Scientist: What sequences are we starting from? I have the target, 7,8-dihydroneopterin aldolase from Prevotellaceae, as: MQLQQSFIHLKDIHLKGYHGVLPQEKIVGNDYIINISIAIDLSKAIESDNLNDTISYAEVFDIVQNTMQIKCDLIEKVAGNIAKELFKAFENINELKISITKQNPPMGADCSGASVELHLINDKMQEESI

The starting minibinder is: GEEERLKRVAEAYLAREGITAMQFARRHVVGGEADLDALTDEQILAMLGILIDYGEQNEEYHRRFVSEHVVPEFLAVLAEKRRRQ

Here is the predicted structure of the unmutated complex.
């Protein structure tokens, strides 16, 4: 059998964050839902059963949680920061898909969430693979 | 109740100072933090009223978080400041 594609997903991470352009948002905060898809070659891990041949879900979560503690004005910036930290921590990631949703944004409108989604390619991996 | 009074305190303070709630919040939330030690007792109470009003104008989640966490925290800081006097 030959592995063509493999992904690790962290689905519906619920975290409180204090992001936003309103001063009140930085004190009161909001609930966020974060979704992460990691394109990574799991060919070794599916055979070896070795944690060193994959990425720890717990380490990914810790990076997300720690990054969410740094207050930003824009959730776009938050998503970018998470992506940078993940690529830095795990150089074997091929692609990332990151979605961040601010639940119940403070806009006075009947809106359940505002969301940003990034699709990112690891430039280093594409240039240095052989 | 207590939260309605705090909102009225904030309204009176802002009217007397001739500033909006947004102007006050932007002045006193610096780097994403409200430095309660640098605020007067009256300014702490005004900030509380502003945050209560913000919570009420948004979703039940915001209102509950303000009532259950923000209000007690600010009042505890105020009580500690008064104990030092």
């Amino acid at each position: 059998m030959q592995l063509q594609q493999s992904f690790i997903h962290l689905k519906d991470i619920h975290l409180k964050g204090y992001h936003g352009v309103l001063p009140q948002e930085k004190i009161v905060g909001n609930d966020y839902i974060i979704n992460i898809s990691i394109a990574i070659d799991l060919s070794k891990a599916i055979e070896s059963d070795n944690l060193n041949d994959t990425i720890s879900y717990a380490e990914v979560f810790d990076i997300v949680q720690n990054t969410m503690q740094i207050k930003c004005d824009l959730i776009e910036k938050v998503a970018g920061n998470i992506a940078k930290e993940l690529f830095k921590a795990f150089e074997n990631i091929n692609e990332l898909k990151i979605s961040i949703t601010k639940q119940n944004p403070p806009m006075g409108a009947d809106c359940s969430g505002a969301s940003v989604e990034l699709h990112l390619i690891n430039d280093k991996m594409q240039e240095e693979s052989i | 109740g207590e939260e309605e009074r705090l909102k009225r305190v904030a309204e009176a303070y802002l009217a007397r100072e001739g500033i909006t709630a947004m102007q006050f919040a932007r002045r006193h939330v610096v780097g994403g933090e409200a430095d309660l030690d640098a605020l007067t007792d009256e300014q702490i109470l005004a900030m509380l009223g502003i945050l209560i009003d913000y919570g009420e104008q948004n979703e039940e989640y915001h209102r509950r978080f303000v009532s259950e966490h923000v209000v007690p925290e600010f009042l505890a800081v105020l009580a500690e400041k008064r104990r030092r006097q």

Where do they meet?

Colleague: The site centres on a short target helix, Pro23 to Val28, with a polar strand patch at Lys16, Asn30 and Asp31 and loops carrying Lys71, Asn104 and Pro106. Binder helix 2 covers target Pro23, helix 3 lies against target Gln24, and helix 4 reaches the polar patch. All structures and binding outcomes here are computed, not measured.

Scientist: What does F65R, in binder helix 4, do?

Colleague: It comes out far ahead in the prediction and becomes the current lead. Phe65 rests against target Lys16 and Val28. Arginine keeps the Val28 contact, hydrogen-bonds to the target backbone at Val28 and Gly29, and forms a salt bridge with Asp31. Its charged tip probably satisfies polar groups that a phenyl ring cannot.

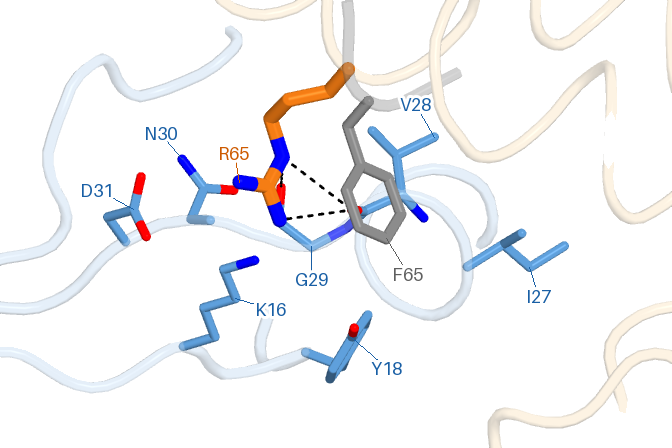
F65R beside target Val28, Gly29 and Asp31, with the old side chain gray, the new one orange and target residues blue. The close-ups each come from a single predicted structure, whose polar contacts are dashed; the text counts only contacts that most of the models share.

Scientist: And Y61W, one turn earlier?

Colleague: That is predicted to be neutral, so the lead keeps Tyr61. Tryptophan gives up tyrosine's hydrogen bonds to target Asp31 and instead spreads over Lys16, Gly29, Asn30 and Asp31. Broader packing seems to offset the lost bonds.

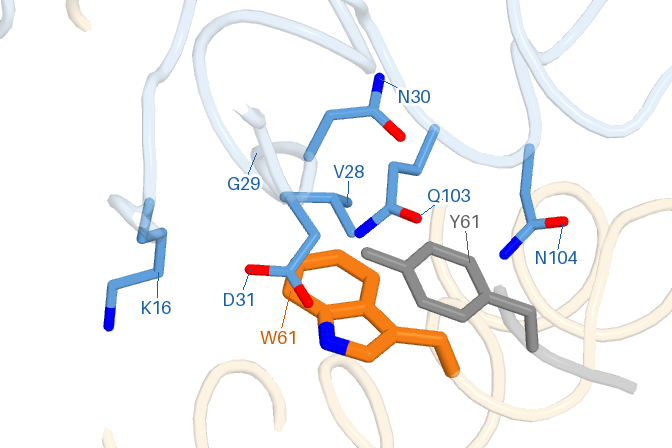
Y61W with target Lys16, Gly29, Asn30 and Asp31.

Scientist: What about changing both positions, with Y61D+R65D?

Colleague: The design falls far behind in the prediction. It has no reliable placement on the target, so its contacts are unknown. Binder Tyr61 and Arg65 both engage target Asp31, and short acidic replacements would plausibly repel it.

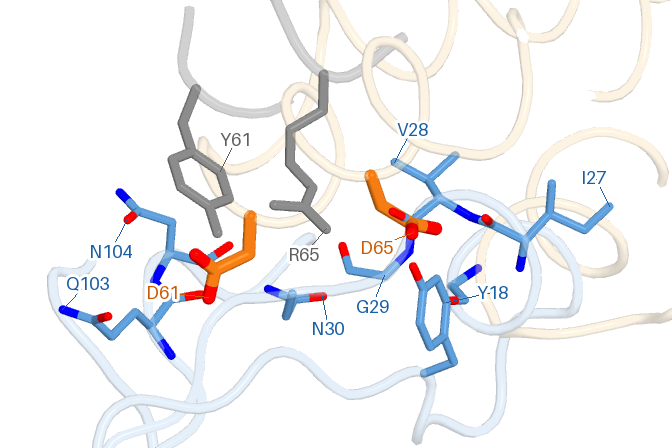
Y61D+R65D laid onto the earlier design's pose, near target Val28, Gly29, Asn30 and Asn104.

Scientist: How does A25M fare, in binder helix 2?

Colleague: It is predicted to be beneficial and joins F65R in the current lead. Ala25 reaches only target Pro23, whereas methionine also lies against Gln24. The longer, flexible side chain probably covers more of the target helix.

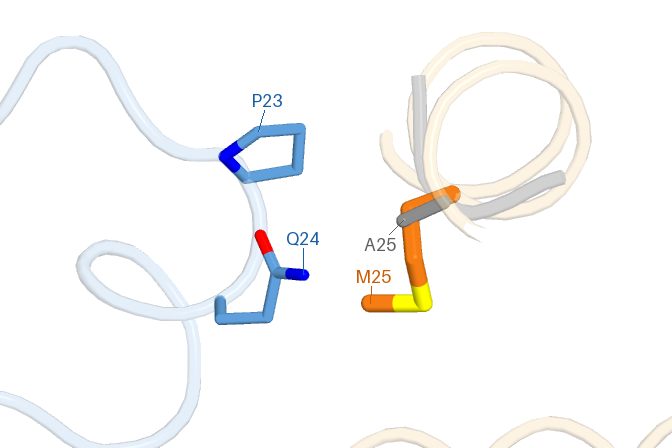
A25M beside target Pro23 and Gln24.

Scientist: What does Y61W do with Met25 in place?

Colleague: It again comes out level, and the lead is unchanged. The same exchange appears, with hydrogen bonds to target Asp31 replaced by ring packing across the polar patch.

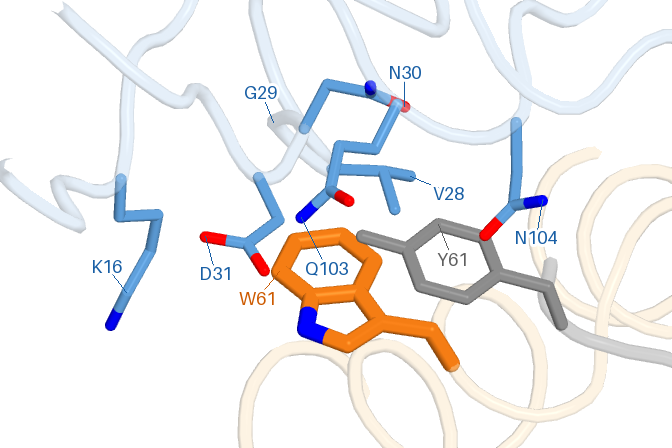
Y61W near target Lys16, Asn30, Asp31 and Asn104.

Scientist: And Y61Q?

Colleague: This substitution is predicted to be deleterious. Glutamine still hydrogen-bonds to the target backbone at Asp31 and adds bonds to Gln103 and Asn104, but binder Asn58, His62 and Arg65 each lose a bond to the target backbone. Since tyrosine and tryptophan perform alike, an aromatic ring may matter more here than hydrogen bonding.

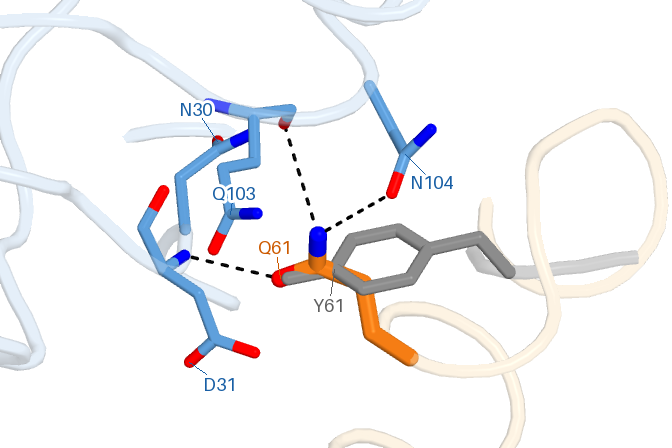
Y61Q with target Asp31, Gln103 and Asn104.

Scientist: Back in helix 2, what happens with M22E+M25A?

Colleague: The prediction puts it far behind the lead. Binder Met22 leans on target Pro23, while glutamate finds no lasting partner, and Ala25 gives up target Gln24. A proline ring offers little to a carboxylate. Alanine is already the less favored residue at 25, so the loss cannot be assigned to Glu22 alone.

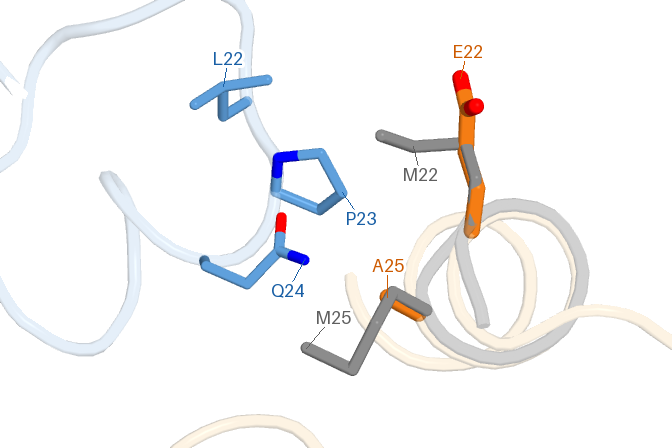
M22E+M25A beside target Leu22, Pro23 and Gln24.

Scientist: How about Y61Q+R65I?

Colleague: It comes out behind. Isoleucine touches target Val28 but cannot reproduce arginine's backbone hydrogen bonds or its salt bridge to Asp31. Binder Gln61 keeps a hydrogen bond to target Asp31 but lacks tyrosine's packing on Asn104. Y61Q is deleterious by itself, so isoleucine's share is unclear.

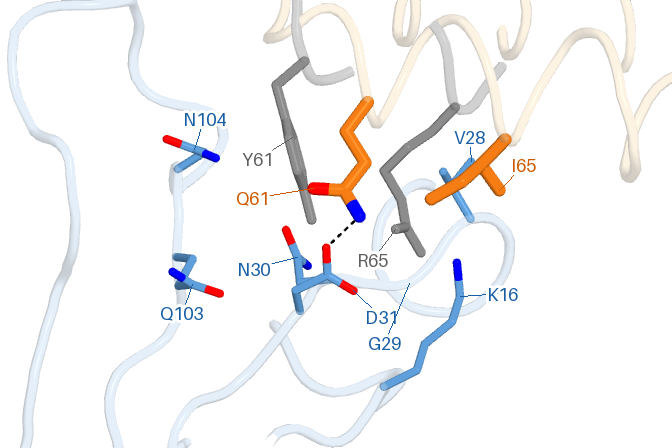
Y61Q+R65I with target Val28, Gly29, Asp31 and Asn104.

Scientist: What of G32W+H62N, in the binder's loop after helix 2 and in helix 4?

Colleague: Together they are predicted to be strongly deleterious. The backbone of Gly32 hydrogen-bonds to target Lys71. Tryptophan touches target Tyr18, Lys26 and Lys71 through Asp73, yet that bond disappears, as does the salt bridge from binder Glu33 to Lys71. Binder Asn62 keeps histidine's bond to the target backbone at Asn104 but loses Pro106. Bulk may distort the loop, though either substitution could contribute.

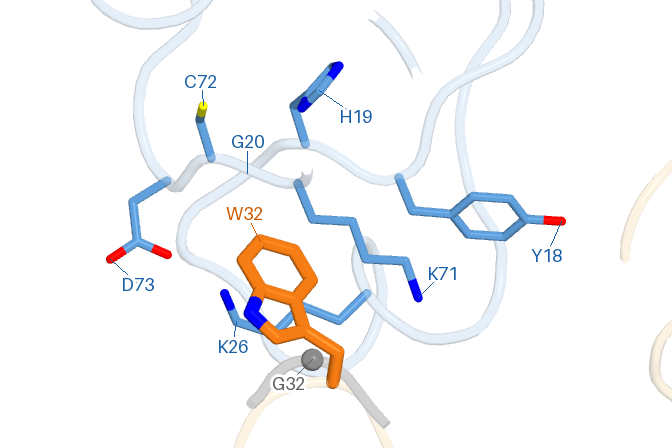
G32W among target Tyr18, Lys26, Lys71 and Asp73.

Scientist: And V29A+E59D, both in binder loops?

Colleague: That design trails the lead in the prediction. Val29 sits against target Pro23 and Ile27, which alanine hardly reaches. Binder position 59 only grazes the target with either acid, so lost nonpolar packing is the likelier cause, though it is not isolated.

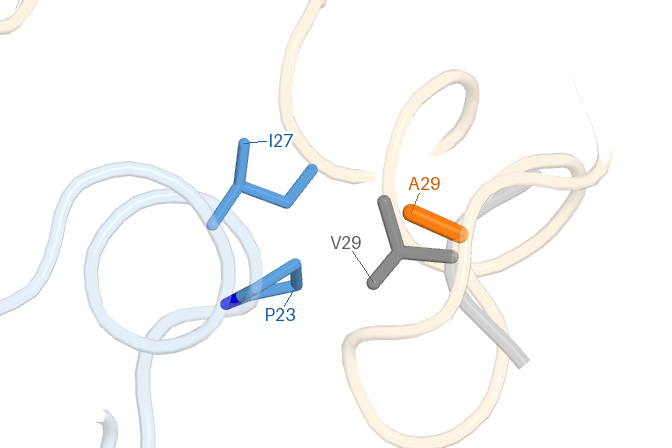
V29A beside target Pro23 and Ile27.

Scientist: What does M25G do?

Colleague: It is predicted to be strongly deleterious. Glycine loses methionine's contact with target Gln24 and only brushes Pro23, and it may also loosen binder helix 2. The order at this position, methionine over alanine and glycine, fits a need for reach.

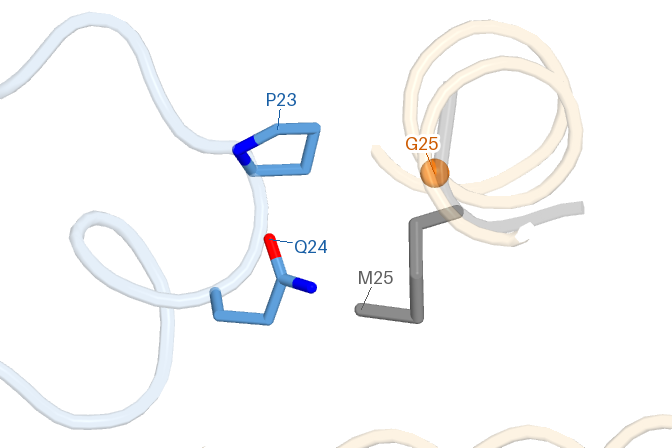
M25G with target Pro23 and Gln24.

Scientist: How does E59S+Y61W compare?

Colleague: It comes out ahead in the prediction, so the current lead now carries both alongside A25M and F65R. Glu59 only skims target Gly108 to Asp110, whereas serine settles against Asn104. Binder Trp61 again trades hydrogen bonds for packing across the polar patch. Y61W alone is neutral on the same background, so serine makes the difference, at least beside tryptophan. The contacts do not clearly say why, because Glu59 also reaches target Asn104 when Trp61 is present.

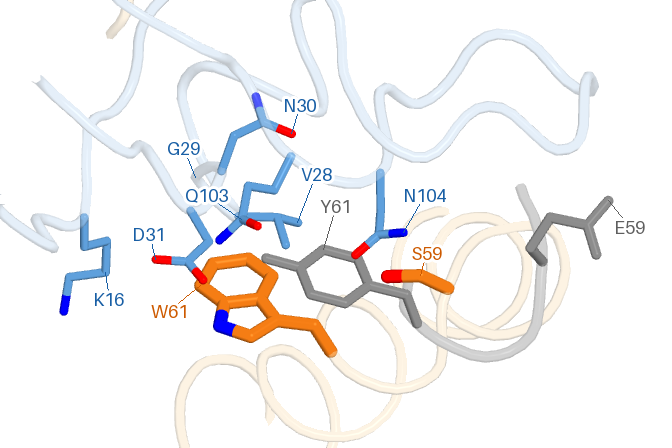
E59S+Y61W near target Lys16, Asn30, Asp31 and Asn104.

Scientist: What about G32D+S59L?

Colleague: This pair lands far behind. Binder Asp32 keeps the backbone bond to target Lys71 and gains a salt bridge with Lys26, but sits close to the negative Asp73. Binder Leu59 touches target Asn104, as serine does. Charge repulsion or the loss of glycine's backbone freedom could be responsible, and a cost from leucine cannot be excluded.

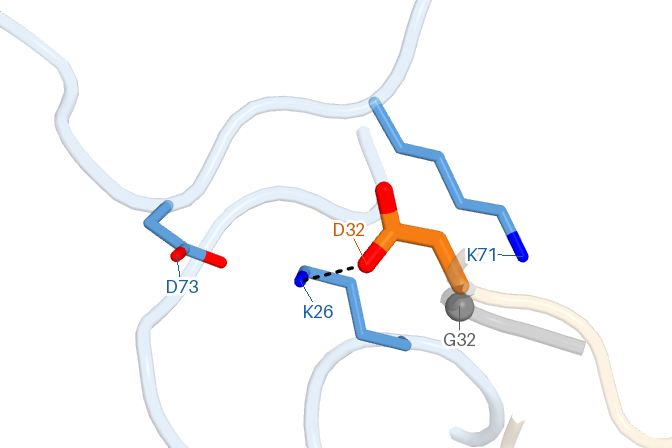
G32D with target Lys26, Lys71 and Asp73.

Scientist: And M25R+V70Y, in binder helices 2 and 4?

Colleague: The predicted effect is strongly deleterious. No dependable binding arrangement emerges, so only the old contacts offer clues. Met25 covers target Pro23 and Gln24, while Val70 lightly touches target Ile27 and Val28. A charge at the first position or a bulky ring at the second might disrupt that fit.

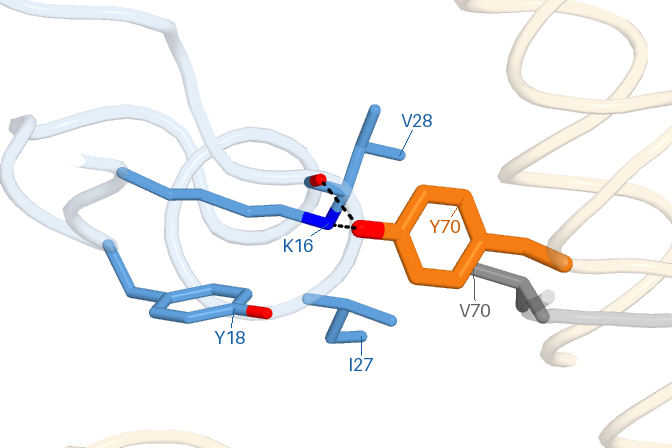
V70Y near target Lys16, Tyr18, Ile27 and Val28.

Scientist: What happens with G32A+L51V, which also alters binder helix 3?

Colleague: It comes out far behind in the prediction. Ala32 loses the backbone bond to target Lys71, and binder Glu33 loses its salt bridge. Leu51 contacts target Gln24, whereas the shorter valine meets Val28. Every design replacing binder Gly32 fares badly, suggesting that the loop needs glycine, although each carries a second substitution.

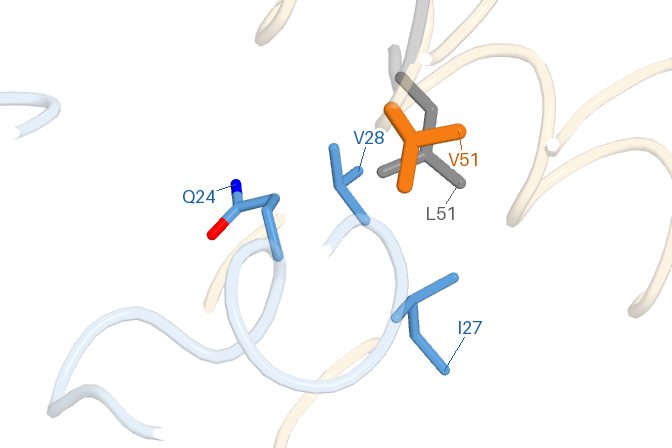
L51V beside target Gln24, Ile27 and Val28.

Scientist: And R26L, in binder helix 2?

Colleague: It is predicted to be neutral, and the lead keeps Arg26. Leucine loses arginine's hydrogen bond to the target backbone at Val21 but still rests on Pro23. Packing may be this position's main contribution.

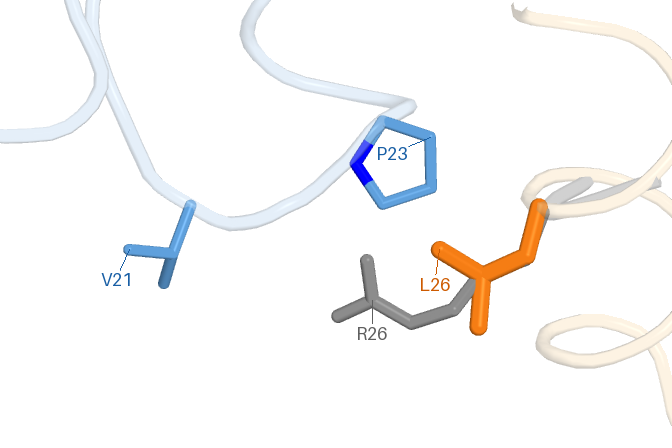
R26L with target Val21 and Pro23.

Scientist: Which design is best overall?

Colleague: The one with A25M+E59S+Y61W+F65R, which comes out far ahead of the start and has a confidently predicted interface. Its sequence is: GEEERLKRVAEAYLAREGITAMQFMRRHVVGGEADLDALTDEQILAMLGILIDYGEQNSEWHRRRVSEHVVPEFLAVLAEKRRRQ

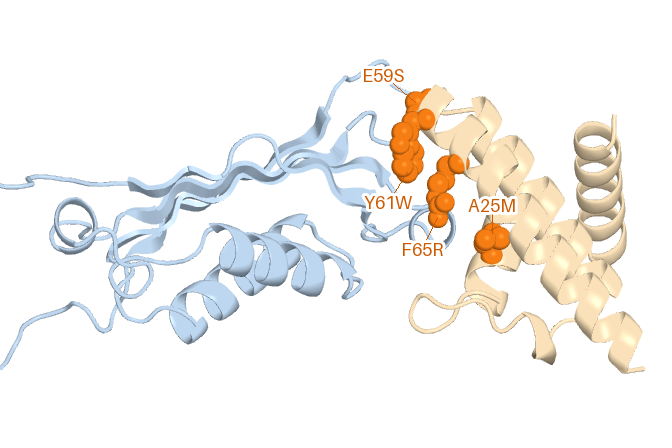
The whole final complex, with the target pale blue, the binder pale orange and side chains that differ from the start as orange spheres.

Scientist: So what does this target want from a binder?

Colleague: The predictions favor substantial nonpolar side chains around target Pro23, Gln24 and Ile27, supplied by binder Met22, Met25, Val29 and Leu51, with the clearest evidence for Met25. Binder position 26 accepts arginine or leucine.

At the polar patch, they favor an aromatic ring at binder position 61, serine at 59 when that ring is tryptophan, and above all arginine at 65. In the final design, that arginine hydrogen-bonds to target Tyr18 and the backbone of Val28, with no salt bridge to Asp31 and despite the nearby positive Lys16, so its reach and hydrogen bonding may matter more than charge pairing.

They also favor keeping binder Gly32 and Glu33 against target Lys71. They disfavor shrinking binder position 25 or putting glutamine at 61. On the less certain evidence of paired substitutions, they also disfavor acids at 22, 61 and 65, trimming Val29, and replacing Gly32.